Client: The target is a bacterial Smr domain-containing protein, possibly one domain of a longer chain. Target sequence: MKPNIISIDLHIEKIAKGYRSFAPADSLIYQLELFERTLQSNRFNKGKKIDFVHGSGKGTLRTELIKMLQQKFPGFIYEDAPFATYGYQGALRVTIR
The binder is a nanobody, numbered straight along its chain rather than by an antibody scheme. Starting sequence: QVQLVESGGRLVQTGGSLRLSCAASGDTSRIRSMGWFRQAPGKEREFVAAILLLLGTTYYADSVAGRFTISRDNAKNTVALQMNSLKPEDTAIYYCAARVYRDGNTFTYYWGQGTQVTVSS

Predicted starting complex, target first:
Amino acid sequence: MKPNIISIDLHIEKIAKGYRSFAPADSLIYQLELFERTLQSNRFNKGKKIDFVHGSGKGTLRTELIKMLQQKFPGFIYEDAPFATYGYQGALRVTIR
Amino acid sequence: QVQLVESGGRLVQTGGSLRLSCAASGDTSRIRSMGWFRQAPGKEREFVAAILLLLGTTYYADSVAGRFTISRDNAKNTVALQMNSLKPEDTAIYYCAARVYRDGNTFTYYWGQGTQVTVSS
């Protein structure tokens, strides 16, 4: 069976209508809310891999995603998703455990 | 349709501690996160801290990280902001905020009335 790795783009312009009016904190909180809900709604899909595209800017979003995984989903495995597909630290691959 | 009632603001001395509280009522089922913003005289309102209500994930502005702690009462739609090591720069009106999802792609803030925190030397 071919692995179905779902890719979810967390760039604010992909997930939020009206994003141009967001302050940076608004954008980050919105992105974290989507990330949290996505992981929680998939928590029983053991072995599922999801790629979360966060971009390669200052790394603020990536840092907060990892903090949440460590604090709220400690059994989940995470790694940087393939460089060839997303670039250096452009996406985070999470495995539901 | 969400009402927020905050309390706890007062005068404290530098280095002191203070706890703010905010209770949400009304149509609270669509609140996804709650938080605190502050506004000093002549400045724009700025973000302080947020807590995501699904799992209690927290996020802090750099200026307060390590000194302030946001928390939620598990039995109620009440959040608190524990403020330690207070500085004169923390002087502001502190506003409780609730982020309410209007659909899958947008949110609206509801705001409390504000509570004054004054930190003296």
What part of the target does it cover?

Consultant: Mostly a helical surface, with a few loop residues at its edge. Target I29 and L32 offer greasy patches, while D26, E33 and E36 carry negative charge. K17, F22, K72 and F73 lie towards the rim. Structures and binding verdicts alike are computed predictions, drawn from scored models of the interface and not from experiments.

Client: How does the starting nanobody sit there?

Consultant: In the model, CDR2 leucines L52, L54 and L55 lie along the helices, and T57 hydrogen-bonds to target E36. In CDR3, R99 forms salt bridges with target D26 and E33, and F107 nestles among F22, D26 and Y30. This design is the first reference. Each trial is compared with the reference of the moment, which changes only when a variant is predicted to be better.

Client: Trial 1 pairs T57Q in CDR2 with R99K in CDR3. Do these swaps disrupt the association with the target?

Consultant: Yes, the predicted disruption is large, and the reference stays. T57 had bonded to target E36 and rested on M68; R99 had paired with D26 and E33. The model finds no trustworthy placement for the variant, so its new contacts are unknown. Lysine keeps the positive charge, so perhaps arginine's larger head group matters, but Q57 could equally be at fault.

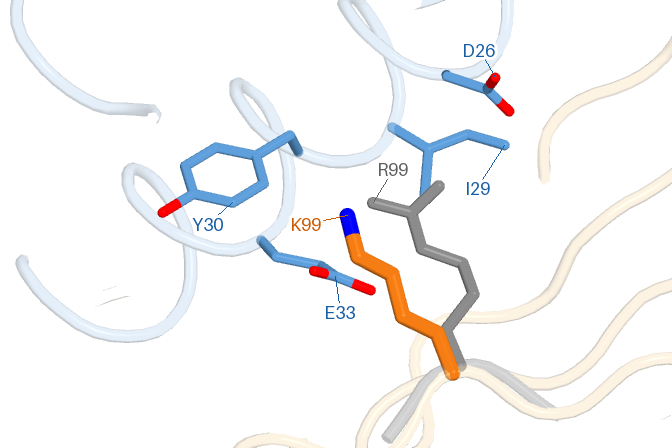
R99K laid onto the earlier design's pose, with the old side chain in gray, the new one in orange and target residues D26, I29, Y30 and E33 in blue. Only one of the repeated predictions is pictured each time, with dashes for its possible hydrogen bonds; a bond that most other predictions lack is treated as absent in the text.

Client: Trial 2 brings L55Y and G56K in CDR2, with Y101A and F107I in CDR3. Does this make a better binder?

Consultant: No, a much worse one by prediction, so the reference holds. L55 had been lodged against target E36, K72 and F73, and its backbone bonded to K72. G56 only grazed E36 and K72, Y101 lay on Y30, and F107 filled its pocket. The variant's pose is unreliable. K56 may bring unwelcome positive charge towards target K72, though four swaps together leave the blame open.

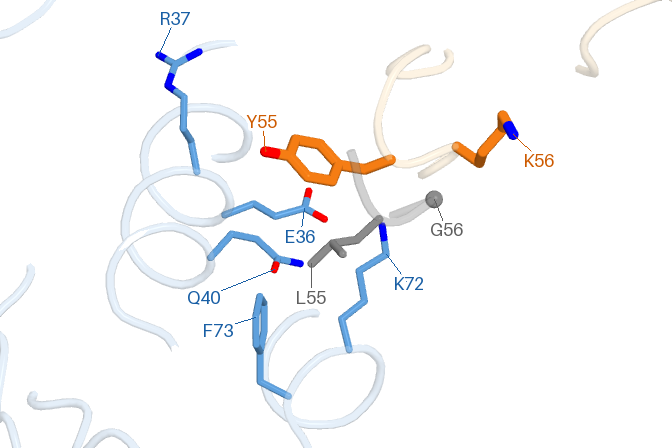
L55Y and G56K beside target residues E36, R37, Q40, K72 and F73.

Client: Trial 3 is R32E in CDR1 with N105D in CDR3. Does the variant outperform the reference?

Consultant: No, it is predicted to underperform by a wide margin, and the reference remains. R32 sat near target R37, two like charges. N105 made backbone hydrogen bonds with K17 and Y30. Reversing the charge at 32 might look helpful beside R37, yet the model cannot place this variant dependably. The earlier contacts don't explain the result, nor show which swap drives it.

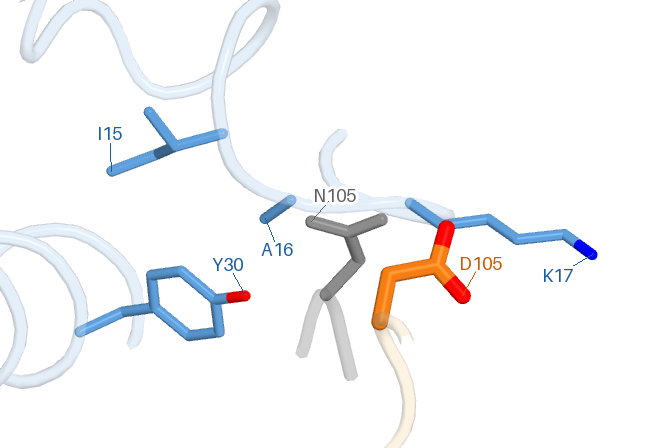
N105D laid onto the earlier design's pose, near target residues I15, A16, K17 and Y30.

Client: Trial 4 joins L55F in CDR2 to R99G in CDR3. Is the association disrupted?

Consultant: Yes, severely, according to the prediction; the reference is unchanged. L55 had its place by target E36, K72 and F73, and R99 its salt bridges to D26 and E33. No dependable pose emerges for the pair. Glycine has no charge to offer those acids, which probably hurts, but the contribution of F55 can't be separated.

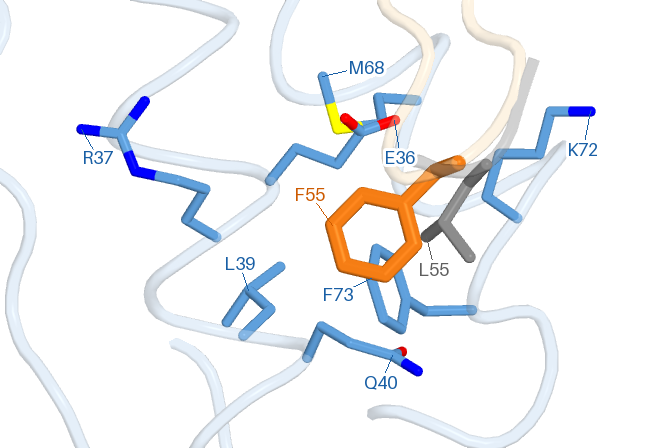
L55F laid onto the earlier design's pose, among target residues E36, R37, L39, Q40, M68, K72 and F73.

Client: Trial 5 alters two CDR3 positions, T106G and T108F. A better binder?

Consultant: Yes, a better one by prediction, and it becomes the reference. T106 had leaned on target K17; G106 merely brushes K17 and Y30. Position 108 has no lasting target contact before or after. The contacts therefore don't account for the gain. An effect on the loop's own shape is possible, but it isn't shown.

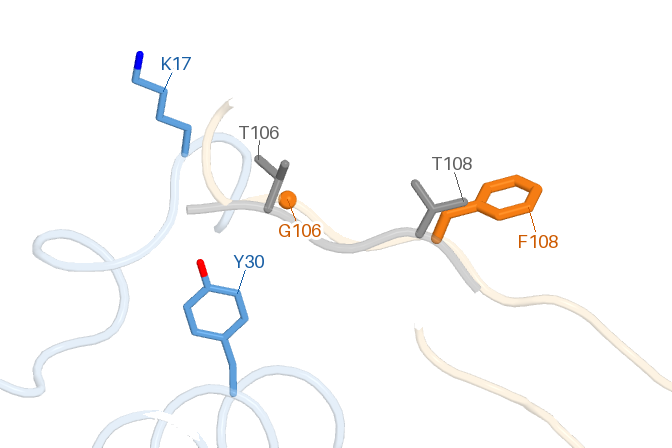
T106G and T108F, with target residues K17 and Y30.

Client: Trial 6 puts L54F in CDR2 and R99W in CDR3. Does it outperform the new reference?

Consultant: No, the prediction puts it far behind, so the trial 5 design stays. F54 keeps L54's contacts with target E36, R37 and Q40. W99 still touches I29 and hydrogen-bonds to D26, but the salt bridge is gone. R32 gains one with E33, while L55 loses its contact with K72. Losing the charge at 99 is a likely factor, not a proven one.

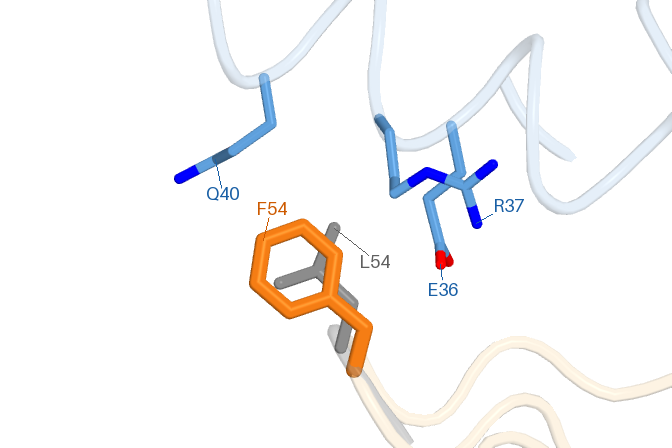
L54F beside target residues E36, R37 and Q40.

Client: Trial 7 has G104D and F107M, both in CDR3. Do they disrupt the association?

Consultant: Yes, the variant is predicted to bind less well, and the reference stands. G104 had only skimmed target K17; D104 forms a salt bridge with it. M107 touches the same residues as F107: F22, D26 and Y30. The contact list thus looks no poorer. Perhaps methionine, lacking an aromatic ring, fills the spot less well.

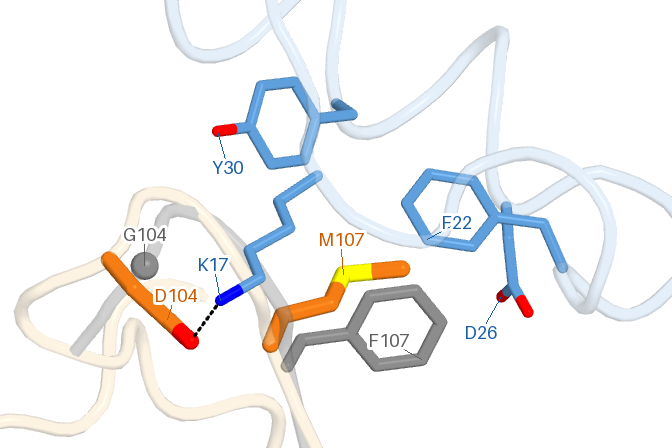
G104D and F107M, with target residues K17, F22, D26 and Y30.

Client: Trial 8 stays in that loop with G104L and G106N. Does that give a better binder?

Consultant: No, a worse one in the prediction; the reference is kept. L104 gains a backbone hydrogen bond to target Y30, where G104 had just grazed K17. N106, like G106, makes only light contact, now reaching G18 as well as K17 and Y30. Y59 in CDR2 also picks up L32. These contacts don't explain the decline.

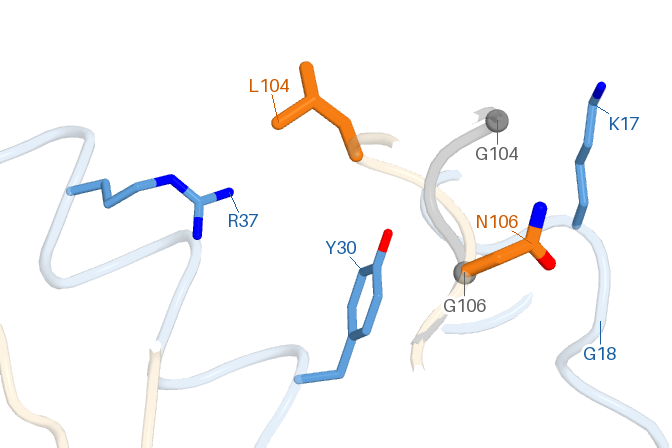
G104L and G106N, with the old binder laid onto the new pose, near target residues K17, G18, Y30 and R37.

Client: Trial 9 combines S33T in CDR1 with Y101F in CDR3. Does it outperform the reference?

Consultant: Yes, it is predicted to be better, and both swaps carry forward. T33 keeps S33's hydrogen bond to target E33. Y101 had touched Y30 and bonded to E33, whereas F101 has no lasting contact. The gain comes despite that loss, so the contacts leave it unexplained. Threonine's extra methyl may help, but the trial doesn't isolate it.

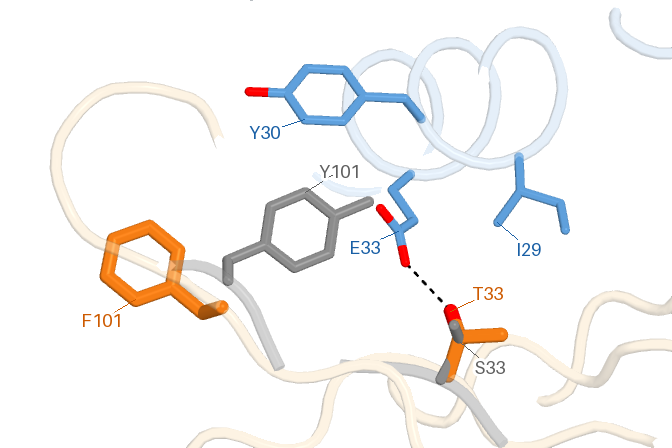
S33T and Y101F, with target residues I29, Y30 and E33.

Client: Trial 10 is T33S, back to the original residue, plus F107R in CDR3. Is the association disrupted?

Consultant: Yes, heavily, by prediction; the trial 9 design remains the reference. S33 retains the bond to target E33. R107 forms a salt bridge with D26 and bonds to the backbone of S21, but gives up F107's contact with Y30. Meanwhile R99 loses its own salt bridge and hydrogen bond to D26, and L55 loses K72. A new salt bridge doesn't guarantee a net gain: two arginines may be competing for one acid.

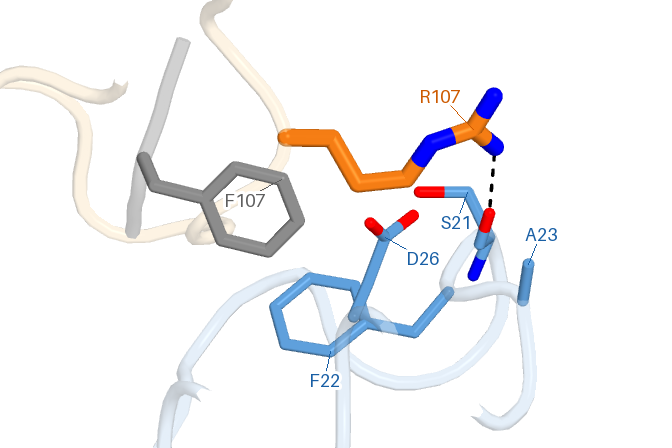
F107R, with the old binder laid onto the new pose, near target residues S21, F22, A23 and D26.

Client: Trial 11 makes four CDR3 swaps: F101G, D103G, G106Q and Y109K. Is this a better binder?

Consultant: Yes, a better one by prediction, and it is the new reference. Positions 101 and 103 lack lasting target contacts before and after. G106's backbone bond to target Y30 disappears, as do Y109's hydrogen bond and contact with D26. R99 also lets go of D26 and I29, and its salt bridge is now with E33. In return, T33, F107 and F108 all settle against I29. That added greasy contact may offset the losses, though no single swap earns the credit.

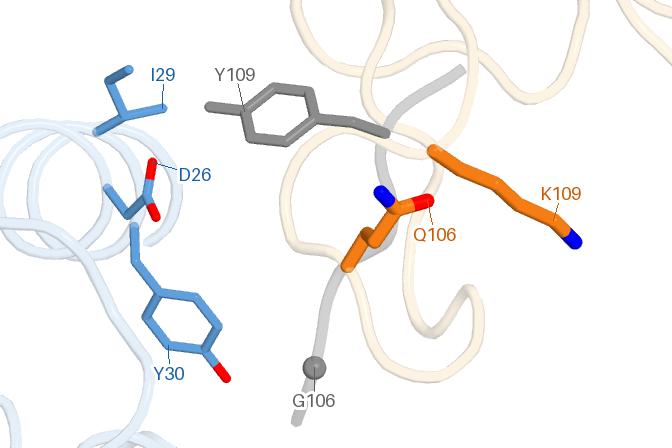
G106Q and Y109K, with target residues D26, I29 and Y30.

Client: Trial 12 returns to CDR2 with L52M and L54E. Does the variant outperform the reference?

Consultant: No, it trails far behind in the prediction, and the reference stays. M52 keeps target L32 and E33 but loses E36. L54 had rested on E36, R37 and Q40; E54 instead sits close to E36. T33 also loses I29, and L55 loses K72. Repulsion between two negative charges, E54 and target E36, is a plausible cause, with M52 a possible contributor.

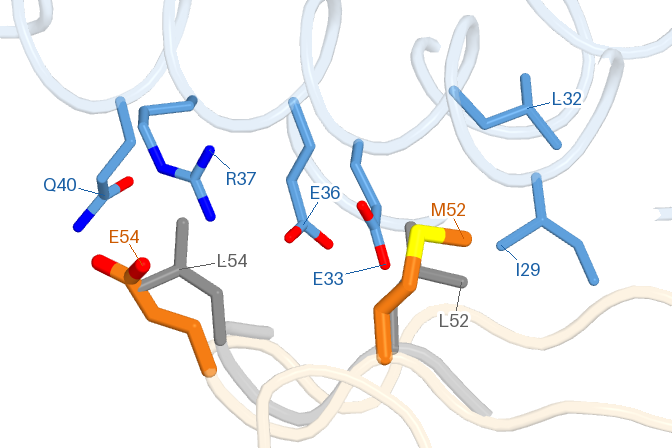
L52M and L54E, with target residues I29, L32, E33, E36, R37 and Q40.

Client: Trial 13 spreads wider: R32S in CDR1, A50M and Y59H in CDR2, and R99K in CDR3. Do these disrupt the association?

Consultant: Yes, by a large predicted margin; the reference is unchanged. R32 had lain against target E33, A50 against I29, and Y59 among L28, L32 and E64. R99 held its salt bridge to E33. The variant has no pose worth trusting. M50 may be too bulky where small alanine fits against I29, but any of the four could be responsible.

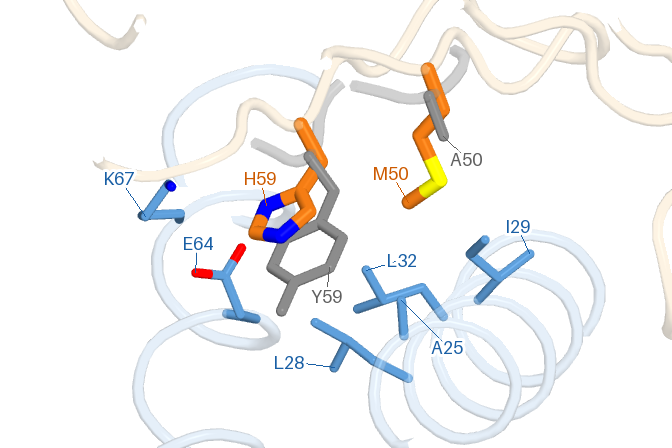
A50M and Y59H, with target residues A25, L28, I29, L32, E64 and K67.

Client: Trial 14 swaps two CDR2 residues, L52I and G56W. A better binder?

Consultant: No, a far worse one by prediction, so the reference holds. L52 had nestled against target L32, E33 and E36, while G56 made only slight contact with E36 and K72. The new pose can't be relied on. Tryptophan is very large for a spot held by glycine, so crowding is a fair guess. Isoleucine's different shape might also matter.

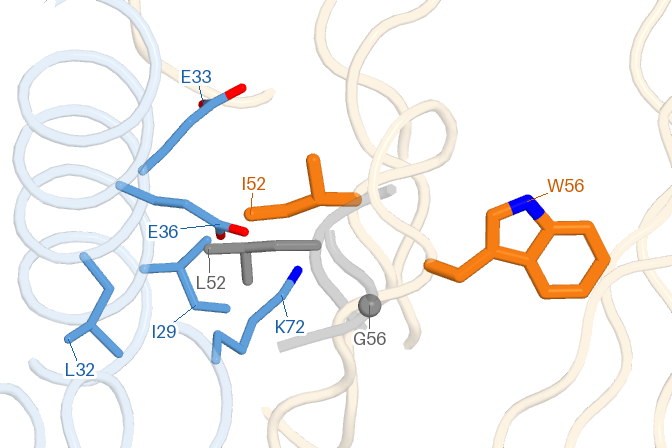
L52I and G56W, with target residues I29, L32, E33, E36 and K72.

Client: Trial 15 has T33M in CDR1 and L52N in CDR2. Does it outperform the reference?

Consultant: No, the predicted shortfall is large, and the reference stays. T33 had both touched target I29 and bonded to E33; L52 had covered L32, E33 and E36. The model doesn't settle on a believable pose. Polar asparagine probably suits greasy L32 poorly, though M33, whose side chain can't replace threonine's hydrogen bond, may share the blame.

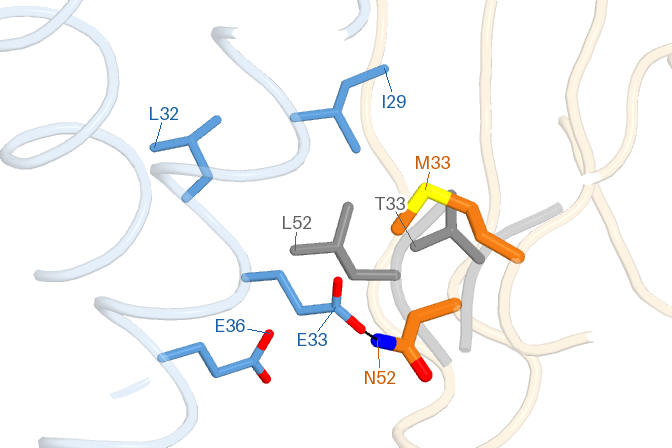
T33M and L52N, with target residues I29, L32, E33 and E36.

Client: Trial 16 tests L52M again, now with F108I in CDR3. Is the association disrupted?

Consultant: Yes, strongly, in the prediction; the reference remains. M52 keeps L52's contacts and adds target M68. R99 gains a salt bridge with D26, and N105 reaches I15 and A16. Against that, I108 loses F108's hold on I29, Y59 loses L32, R99 no longer lies against E33, and F107 leaves D26. Losing the aromatic ring at 108 may matter, but such mixed contacts don't fully explain so large a drop.

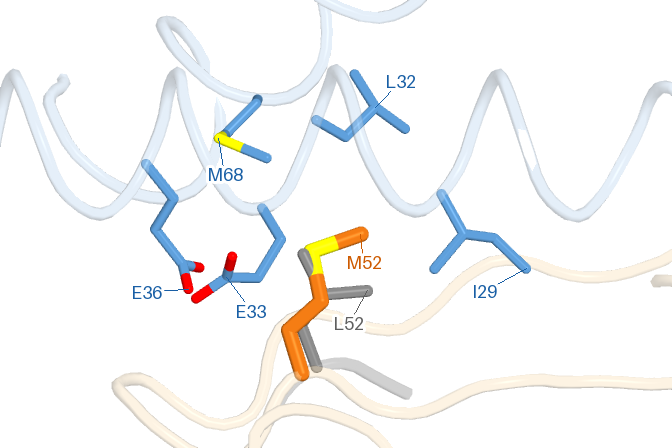
L52M beside target residues I29, L32, E33, E36 and M68.

Client: Trial 17 takes L52N, L55F and T57S in CDR2 with F107L in CDR3. Is it a better binder?

Consultant: No, a much worse one by prediction, and the reference stands. L52 and L55 had covered neighbouring stretches of the helices, T57 had bonded to target E36 and touched M68, and F107 had sat among F22, D26, I29 and Y30. No reliable pose replaces them. Asparagine's polarity at 52 is again a reasonable suspect, but the other three swaps cloud the picture.

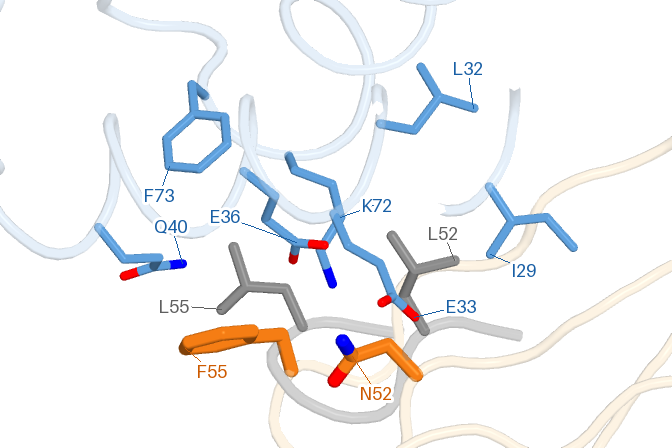
L52N and L55F, with target residues I29, L32, E33, E36, Q40, K72 and F73.

Client: Trial 18 is T33S in CDR1 with G103D in CDR3. Does it outperform the reference?

Consultant: No, it is predicted to underperform, and the reference is kept. S33 holds the hydrogen bond to target E33 but loses T33's contact with I29. Position 103 has no lasting target contact either way. The missing methyl at 33 is the likeliest reason the contacts offer, though D103 could act in ways they don't show.

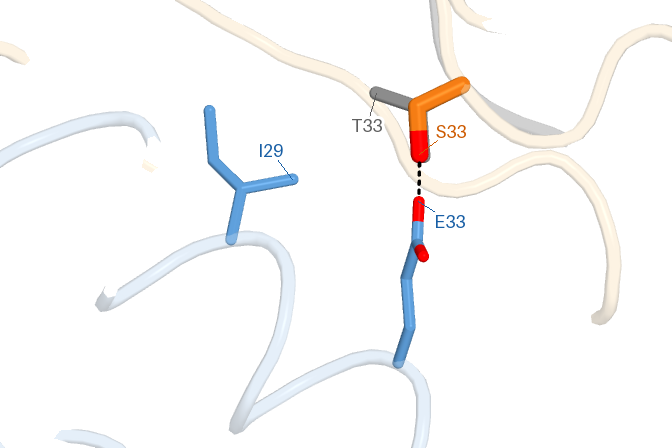
T33S, with target residues I29 and E33.

Client: Which design leads overall?

Consultant: The trial 11 design, predicted to be far better than the start. It carries S33T, Y101G, D103G, T106Q, T108F and Y109K. Best sequence: QVQLVESGGRLVQTGGSLRLSCAASGDTSRIRTMGWFRQAPGKEREFVAAILLLLGTTYYADSVAGRFTISRDNAKNTVALQMNSLKPEDTAIYYCAARVGRGGNQFFKYWGQGTQVTVSS

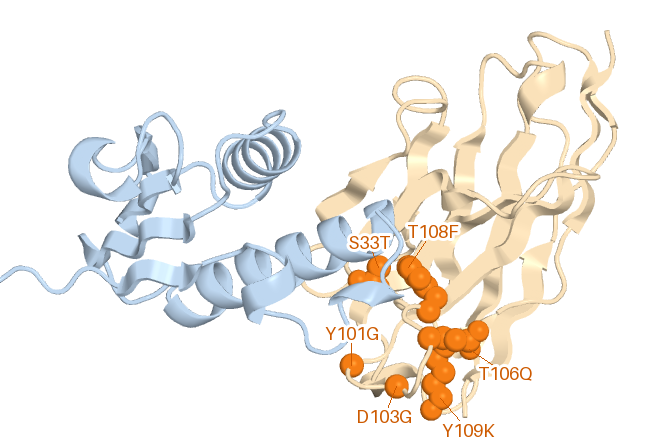
The whole complex, target in pale blue and binder in pale orange, with the side chains that differ from the start as orange spheres.

Client: So what does this target want from a binder?

Consultant: The predictions favor greasy CDR2 side chains along the helices: leucine at 52, 54 and 55, with small alanine at 50 against target I29. Every replacement tried at these positions lost, though always alongside other swaps. T57, bonded to E36, and Y59, beside L28 and L32, also look worth keeping.

In CDR1, threonine at 33 is favored over serine: it can bond to E33 and touch I29. In CDR3, arginine at 99 suits the acidic patch, and no substitute there did well. Phenylalanine at 107 is favored over every alternative tried, and at 108 over isoleucine. F47 also touches A25 and I29, but it was never varied.

Positions 101, 103, 106 and 109 look more forgiving, since they changed together in a variant predicted to be better. What to avoid is negative charge at 54 near E36, polar asparagine at 52, and bulk at 56, where both lysine and tryptophan came with large predicted losses. Because no swap was tested alone, these are leanings, not rules, and an added contact or salt bridge is no promise of better predicted binding.